Side-chain swaps in a nanobody directed at molybdenum cofactor biosynthesis protein B

The site on bacterial molybdenum cofactor biosynthesis protein B posed a problem of mixed chemistry. Its helices, strands and loops placed acidic and basic side chains beside nonpolar ones, so a binder had to accommodate both charges while covering the surface between them. The binder was a nanobody of 123 residues. All structures and effects on binding were computed predictions, not measurements.

Target sequence: MIKAAVITISDKGSRGEREDKSGAVIKEKLSHIKAQVVAYDIVPDERDVIAKKLKSFADKANLILTTGGTGVSPRDVTPEATRDVIEKELPGFSEVMRLESFKVTPRAIGSRAVAGIYKDTLIINLPGSPKGVSECLETVLSAIPHTLDLIKGDVVDCGKDIK

Starting nanobody sequence: QLQLVETGGGLVKPGGSLRLSCVVSGFSISTSKMAWVRQAPGKELEWVSTIDGSDGIAYYEDSVRGRFTISTDNAKNTLYLQMSSLKPEDTAVYYCARLIIDVDRLFARYDPWGQGTQVTVSS

Predicted complex (target, then binder):
Amino acid sequence: MIKAAVITISDKGSRGEREDKSGAVIKEKLSHIKAQVVAYDIVPDERDVIAKKLKSFADKANLILTTGGTGVSPRDVTPEATRDVIEKELPGFSEVMRLESFKVTPRAIGSRAVAGIYKDTLIINLPGSPKGVSECLETVLSAIPHTLDLIKGDVVDCGKDIK
Amino acid sequence: QLQLVETGGGLVKPGGSLRLSCVVSGFSISTSKMAWVRQAPGKELEWVSTIDGSDGIAYYEDSVRGRFTISTDNAKNTLYLQMSSLKPEDTAVYYCARLIIDVDRLFARYDPWGQGTQVTVSS
């Protein structure tokens, strides 16, 4: 069962000053792979806060999706916070999302999104805008269930010939 | 029925310290996101600090970072703001509030608010 957590990274959102439209888009898309959103938070663009929340939610979920903080502005630190946490990077996720997004807008070249594994949890950075979230998540959505099975099954894949 | 009561305000000299308390009834802070928000005379509300009672993760407005510490005592259902190195610019009414995070609708808002406690930093 896919138990997902959603973390919106937004200075204004974390203060209750902005509606989070990107989180709602994520929840809709996750229903297509029968994932249940079991945790949600809005946190500021603070590297250590983001990293701590990622670790906290990894205890509750096997999939964490972040939205926001992946660009090049001075406050954008979600990739750095994610790299502080992950134990194994999965560059294919961010590469295909960036490539497919570039077909829609050249601004995608500035995305610094990261994906990786922390313990048994897959973490994927998504853009901040609802449109960007929809496009990027759609690009990788079908790969998520299989990736989670592989993460969980690494012990089973130890070369054992058991039938 | 939900109630937040702030105490601990007062008059203090620049460089001094105060600890604000917010006693909560009607809900548990151990499962809530709690915040301090202040309003200086003639000014808009200004967010100060937030803590998630469930995991202890806290964050601060830039001008108070390193001087203020937000914390909780879950057994007493009480939120604190330890203020040090106080400046005249910290003079305000300080409110505690719960920040509601709605997992189903994915939005956030403050509800409820306390009555506030006055902090005055003056020579």
């Amino acid at each position: 069962m896919i138990k997902a957590a959603v973390i919106t990274i937004s200075d204004k959102g974390s203060r209750g000053e902005r509606e989070d439209k990107s989180g709602a888009v994520i929840k809709e898309k996750l229903s297509h792979i029968k994932a249940q959103v079991v945790a949600y938070d809005i946190v500021p663009d603070e590297r250590d806060v983001i990293a701590k929340k990622l670790k906290s939610f990894a205890d509750k979920a096997n999939l964490i999706l972040t939205t926001g903080g992946t660009g090049v502005s001075p406050r954008d630190v979600t990739p750095e916070a994610t790299r502080d946490v992950i134990e194994k990077e999965l560059p294919g996720f961010s590469e295909v999302m960036r490539l497919e997004s570039f077909k829609v807008t050249p601004r995608a070249i500035g995305s610094r999104a990261v994906a990786g594994i922390y313990k048994d949890t897959l973490i994927i950075n998504l853009p901040g805008s609802p449109k960007g979230v929809s496009e990027c998540l759609e690009t990788v959505l079908s790969a998520i269930p299989h990736t989670l099975d592989l993460i969980k099954g690494d012990v089973v894949d130890c070369g054992k010939d058991i039938k | 029925q939900l109630q937040l009561v702030e105490t601990g305000g007062g008059l203090v000299k620049p460089g001094g310290s105060l600890r604000l308390s917010c006693v909560v009834s009607g809900f548990s802070i151990s499962t809530s996101k709690m915040a301090w928000v202040r309003q200086a005379p003639g000014k808009e509300l200004e967010w100060v600090s937030t803590i998630d009672g469930s995991d202890g993760i806290a964050y601060y407005e830039d001008s108070v970072r390193g001087r203020f510490t937000i914390s909780t005592d879950n057994a007493k259902n009480t939120l604190y703001l330890q203020m040090s190195s106080l400046k005249p610019e910290d003079t305000a009414v300080y409110y505690c509030a719960r920040l509601i995070i709605d997992v189903d609708r994915l939005f956030a808002r403050y509800d409820p608010w306390g009555q506030g406690t006055q902090v005055t930093v003056s020579s």

Residues were numbered sequentially along each chain, not by an antibody scheme. In the starting model, binder K33 in CDR1 paired with target D41. From CDR2, D52 and D55 paired with target K53, while Y59 lay against target S14, P44 and V49. CDR3 reached target R15, Y40 and the helix bearing K27. Every swap was made in the binder, on the best design so far, and judged against that design.

With D to E at position 104, the binder was predicted to bind about equally well. Either acid at this CDR3 position formed a salt bridge with target K27, so the extra methylene appeared to offer little. The swap was not kept.

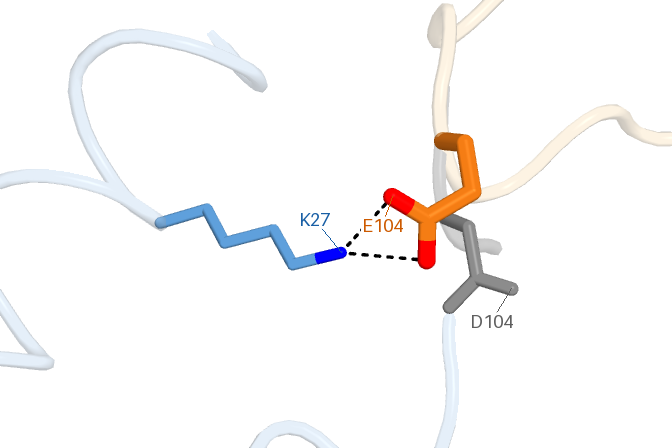
D to E at position 104 is shown near target K27, with the old side chain gray, the new one orange and target residues blue. Each close-up shows one of several predicted models, with close polar atoms joined by dashes; the text goes by what most predictions agree on, which may be fewer bonds.

Predicted binding after Y to N at position 59 was greatly reduced. Asparagine still touched target P44 and V49 but no longer lay against S14, suggesting that a small amide could not span the surface covered by the ring. Tyrosine stayed.

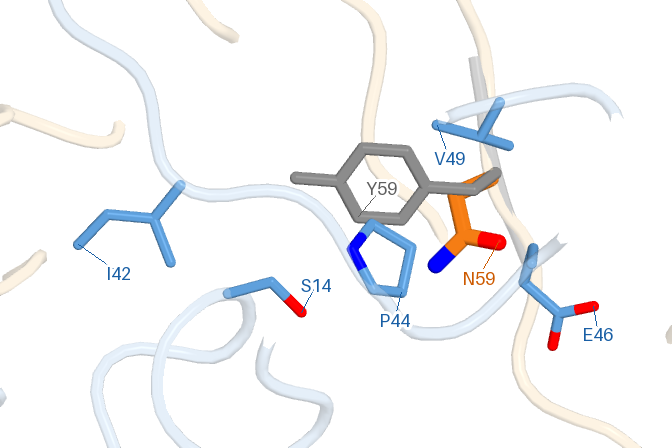
Y to N at position 59 is shown with target S14, P44 and V49.

The candidate with Y to R at position 110 was computed to be favorable for binding. Arginine preserved this CDR3 position's hydrogen bond to the backbone of target R15, though not the ring's packing. Elsewhere, binder Y59 gained a hydrogen bond to the target S14 backbone and binder V103 gained contact with target V37 and A39, while binder D104 lost its salt bridge and binder L106 left target A24. The benefit may have come from this wider resettling. This candidate became the best design so far.

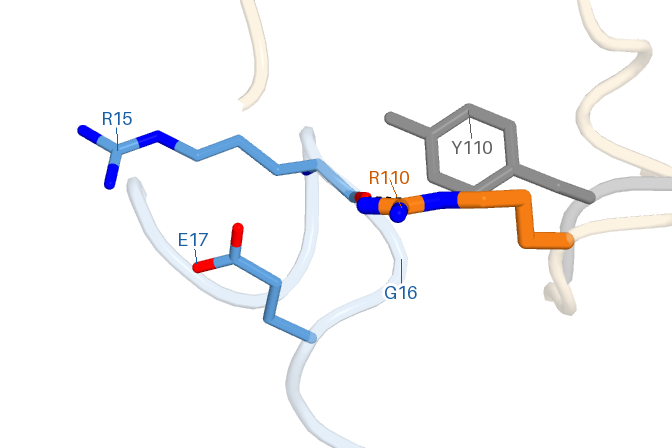
Y to R at position 110 is shown with target R15, G16 and E17.

When Y to D at position 59 was combined with F to L at position 107, the binder was expected to bind far worse. Aspartate retained only target P44 among the tyrosine's partners and brought a negative charge near target E46. Position 107 in CDR3 merely grazed the target with either residue. Lost packing and repulsion at 59 were the likelier causes, although the swaps were not separated. Neither was kept.

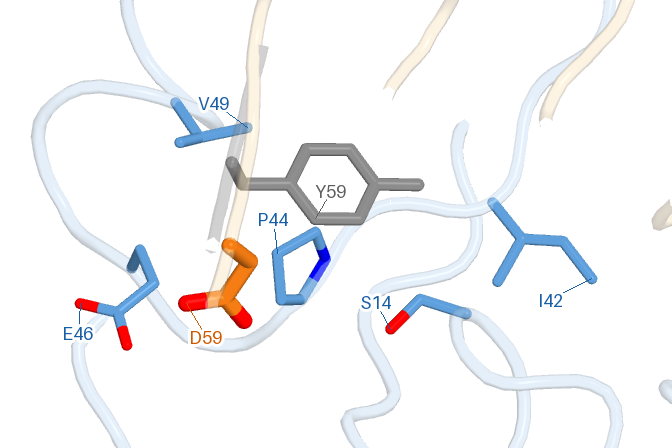
Y to D at position 59 is shown with target S14, P44, E46 and V49.

After I to L at position 101, modelled binding was essentially unchanged. Leucine in this CDR3 position still rested on target Y40 and also reached D41, consistent with one nonpolar isomer standing in for the other. Binder D104 regained its salt bridge without evident benefit, and isoleucine was retained.

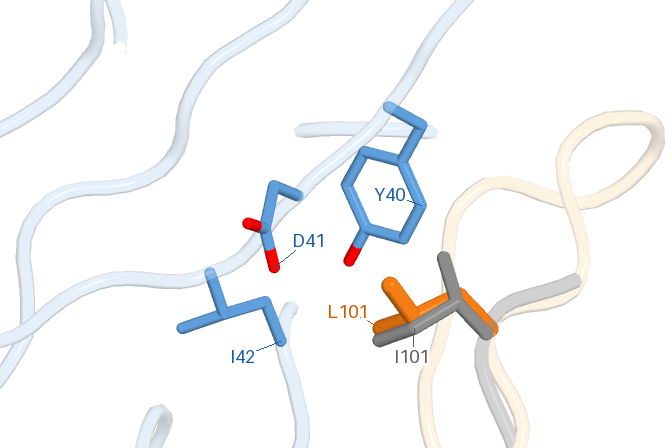
I to L at position 101 is shown with target Y40, D41 and I42.

The swap of D to N at position 104 was neutral for predicted binding. Both residues made a hydrogen bond to target K27 involving the backbone, which apparently did not require a negative charge. Aspartate remained.

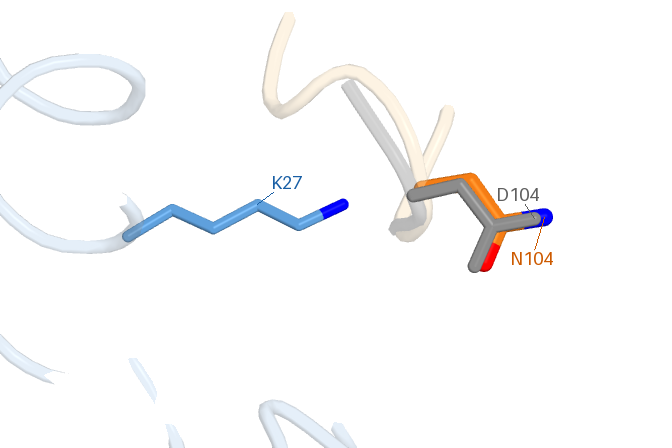
D to N at position 104 is shown with target K27.

With D to G at position 55 and V to T at position 103, the binder was predicted to bind much more weakly. Glycine gave up a salt bridge to target K53, along with a hydrogen bond and packing at S56 on the same helix. Threonine kept most of valine's contacts, around target V37, A39 and Y40, but put a hydroxyl on that largely nonpolar patch. Binder Y59 also lost its hydrogen bond. Either swap could have contributed, and both were dropped.

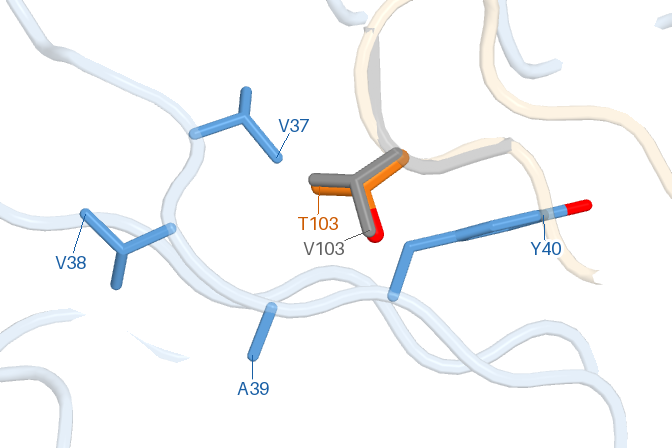
V to T at position 103 is shown with target V37, V38, A39 and Y40.

Computed binding after I to S at position 101 was reduced. Serine scarcely reached target Y40, against which isoleucine had rested. Together with the tolerance of leucine, this suggested that the target ring needed a sizeable nonpolar neighbor. Isoleucine stayed.

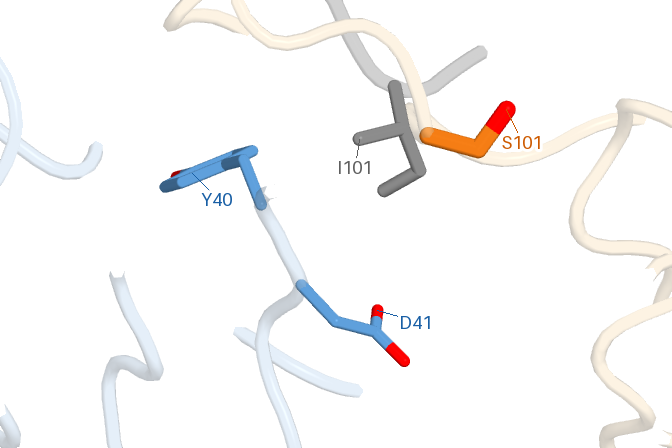
I to S at position 101 is shown with target Y40 and D41.

The swap of D to E at position 104, now made alongside binder R110, had a neutral predicted effect. Glutamate kept the backbone hydrogen bond with target K27 and added a salt bridge. Such pairs often gain little when water competes for both charges, which may have applied here. The swap was not adopted.

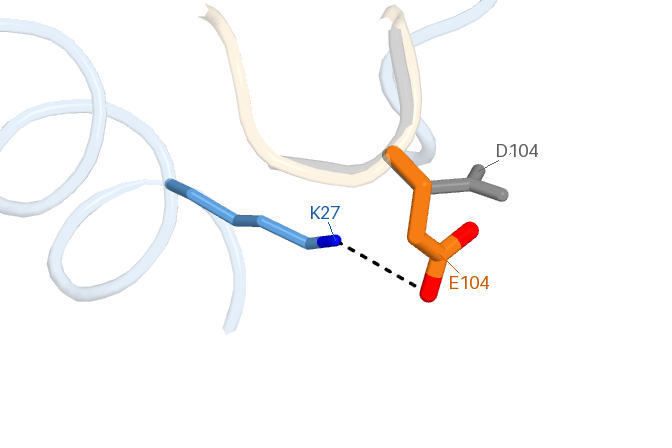
D to E at position 104 is shown beside target K27.

Given Y to R at position 59, the binder was expected to bind far worse. The arginine could not be placed reliably in the model, so no new contacts could explain the result. A flexible, charged chain was presumably a poor substitute for a flat ring across target S14, P44 and V49. Tyrosine was retained.

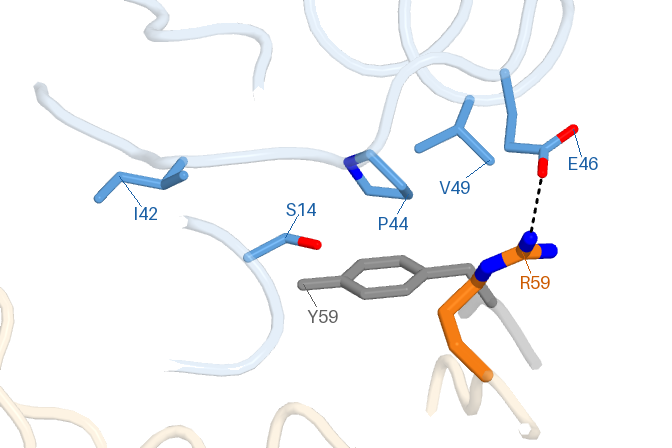
Y to R at position 59 is shown with target S14, P44, E46 and V49.

After Y to I at position 59 together with R to I at position 110, predicted binding fell sharply. Binder I59 touched target P44 and V49 but lost both packing and hydrogen bonding at S14. Binder I110 only brushed target R15, without the bond to its backbone. Two polar attachments to adjacent target residues thus vanished together, and their shares of the loss could not be separated. Neither swap was kept.

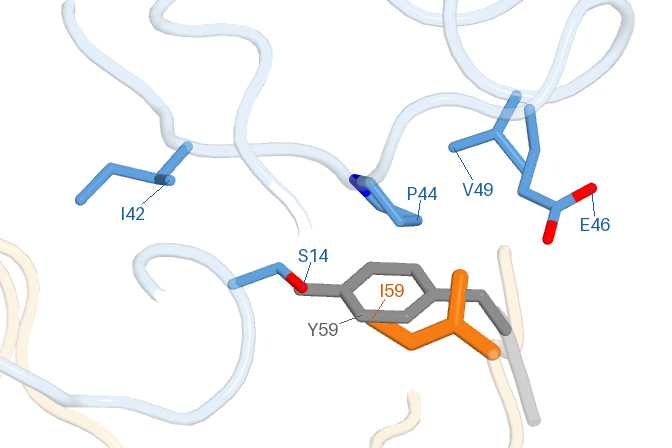
Y to I at position 59 is shown with target S14, P44 and V49.

The candidate with D to G at position 104 was computed to be neutral for binding. Glycine lost the hydrogen bond with target K27 and made no lasting contact, implying that this position contributed little. The best design so far was unchanged.

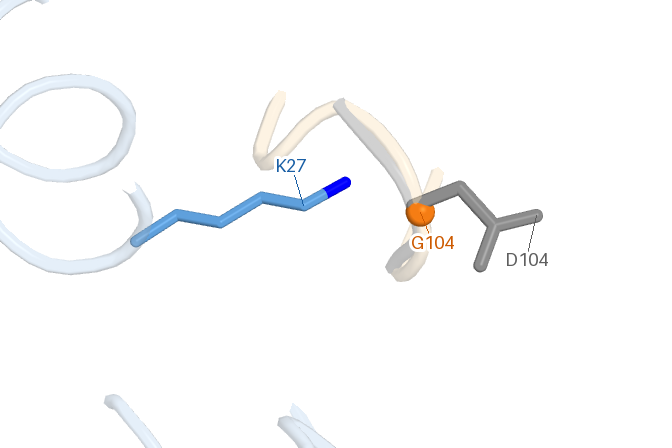
D to G at position 104 is shown with target K27.

With Y to F at position 59 and L to G at position 99, the binder was predicted to bind worse. Phenylalanine still covered target S14, P44 and V49 but lacked the hydrogen bond. Glycine removed a faint CDR3 contact with target S14 and G16, and other CDR3 contacts with target A39 and K27 lapsed. The milder loss than with other replacements at 59 suggested that the ring mattered, but the hydroxyl's value was not isolated. Both swaps were set aside.

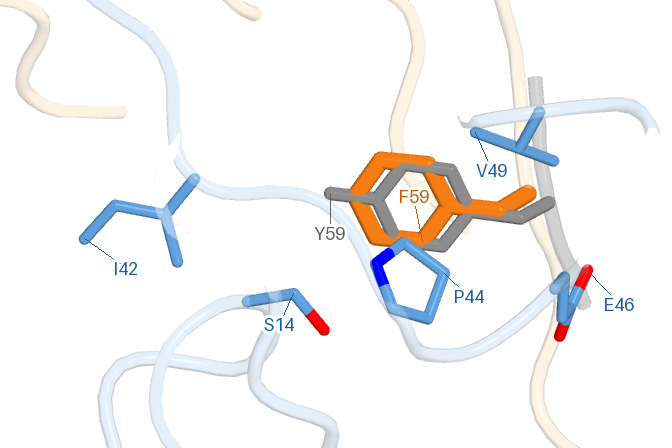
Y to F at position 59 is shown with target S14, P44 and V49.

Modelled binding after Y to L at position 59 was greatly reduced. Leucine held only target P44, and neighboring binder residues D52, D55 and I57 each lost an interaction with the target helix bearing K52, K53 and S56. Nonpolar character alone seemed insufficient, and tyrosine, which may have helped seat CDR2 as a whole, stayed.

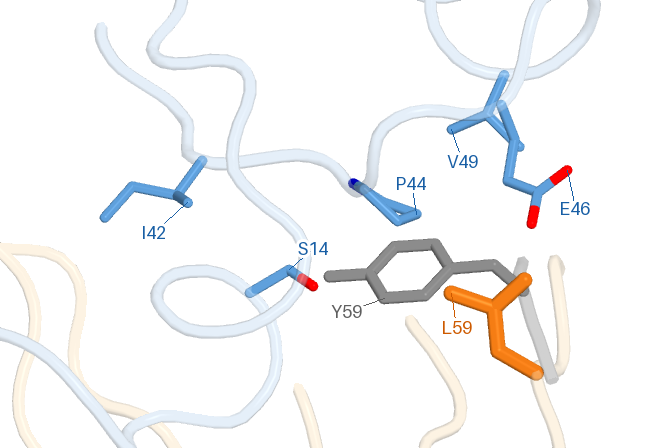
Y to L at position 59 is shown with target S14, P44 and V49.

The swap of F to W at position 107 was neutral for predicted binding. Phenylalanine had skimmed target Y40, and the larger ring only skimmed target D20 and Y40, apparently finding no useful extra surface. It was not carried forward.

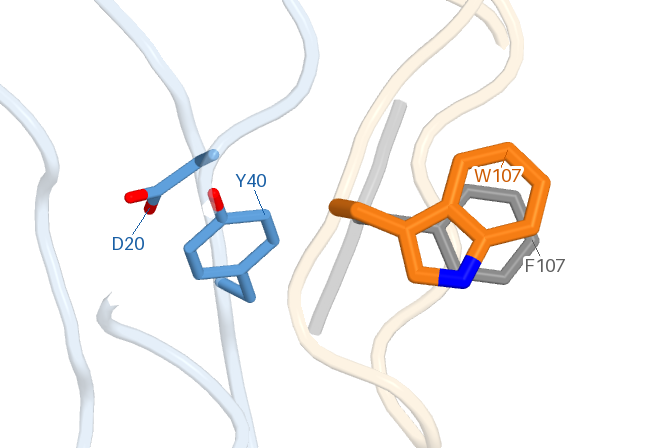
F to W at position 107 is shown with target D20 and Y40.

When V to I at position 103 was combined with L to Y at position 106, the binder was expected to bind better. Isoleucine kept target Y40 but exchanged V37, V38 and A39 for V6, G23 and K27, spanning strand and helix. Binder residue 106 moved from target G23, K27 and Y40 to K21 and A24, and formed a hydrogen bond between its backbone and that of target D20. Binder D104 regained its salt bridge. The larger side chains seemed to reseat CDR3, though neither could be credited alone. Both entered the best design so far.

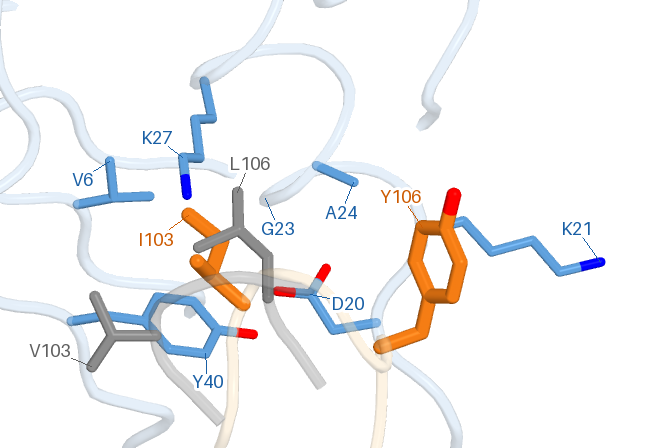
V to I at position 103 and L to Y at position 106 are shown with target V6, D20, K21, G23, A24, K27 and Y40, the old binder laid onto the new pose.

After T to H at position 50, computed binding dropped steeply. Either residue at this CDR2 position made only glancing contact with target S14. However, binder Y59 lost its hydrogen bond to that residue, and binder D62 came near the like charge of target E46. The bulkier histidine may therefore have disturbed its neighbors. Threonine remained.

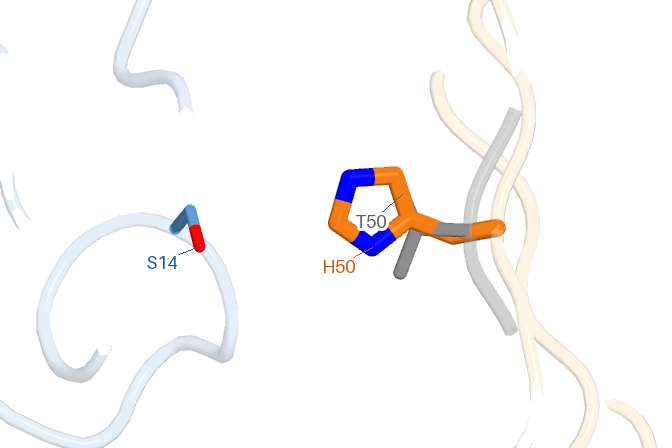
T to H at position 50 is shown with target S14.

The candidate with F to P at position 107 had a favorable predicted effect on binding. In the reseated CDR3, phenylalanine had lain against target G16 and E19, whereas proline kept only E19. The contacts did not explain the gain, although proline's restricted backbone may have steadied the loop. The swap was kept.

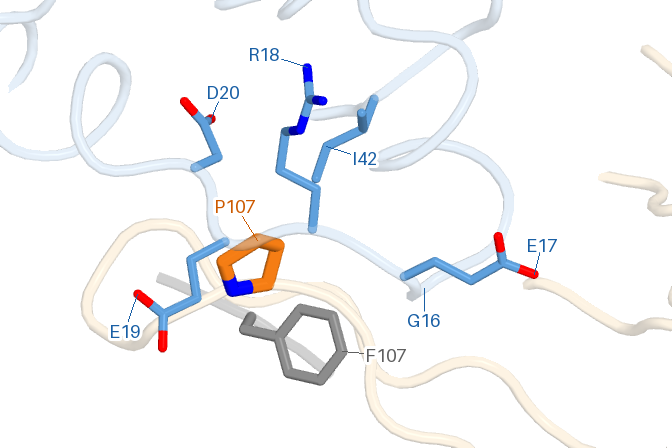
F to P at position 107 is shown with the target loop from G16 to D20 and target I42.

This candidate was the best overall, with predicted binding far better than that of the start. It carried V to I at position 103, L to Y at position 106, F to P at position 107 and Y to R at position 110.

Final nanobody sequence: QLQLVETGGGLVKPGGSLRLSCVVSGFSISTSKMAWVRQAPGKELEWVSTIDGSDGIAYYEDSVRGRFTISTDNAKNTLYLQMSSLKPEDTAVYYCARLIIDIDRYPARRDPWGQGTQVTVSS

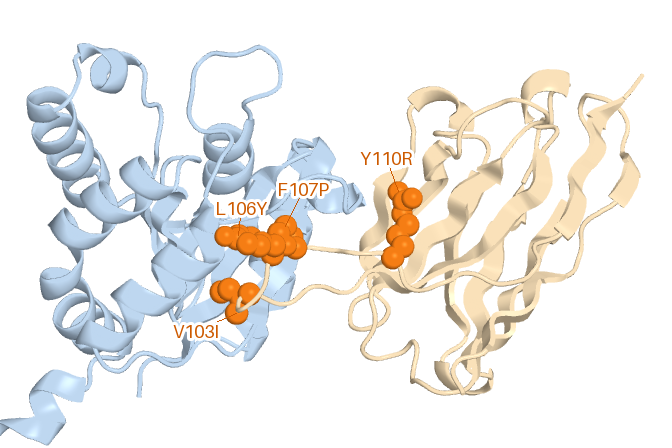
The final complex is shown with the target pale blue, the binder pale orange and side chains differing from the start as orange spheres.

Taken together, the predictions favored tyrosine at binder position 59, covering target S14, P44 and V49 and hydrogen bonding to the S14 backbone. In CDR3 they favored isoleucine or leucine at 101 against target Y40, the pairing of I103 with Y106, and proline at 107. In the final model, binder Y106 lay against target E19 and K21. Arginine was preferred at 110, where it bonded to the target R15 backbone and, in that model, paired with target E17. Salt bridges from binder K33 to target D41, binder D52 and D55 to target K53, and binder R65 to target E46 also lined the interface, though none was tested alone. Binder position 104 tolerated an acid, an amide or glycine. The predictions disfavored nonaromatic residues at 59, serine at 101, histidine at 50, and glycine at 55 combined with threonine at 103.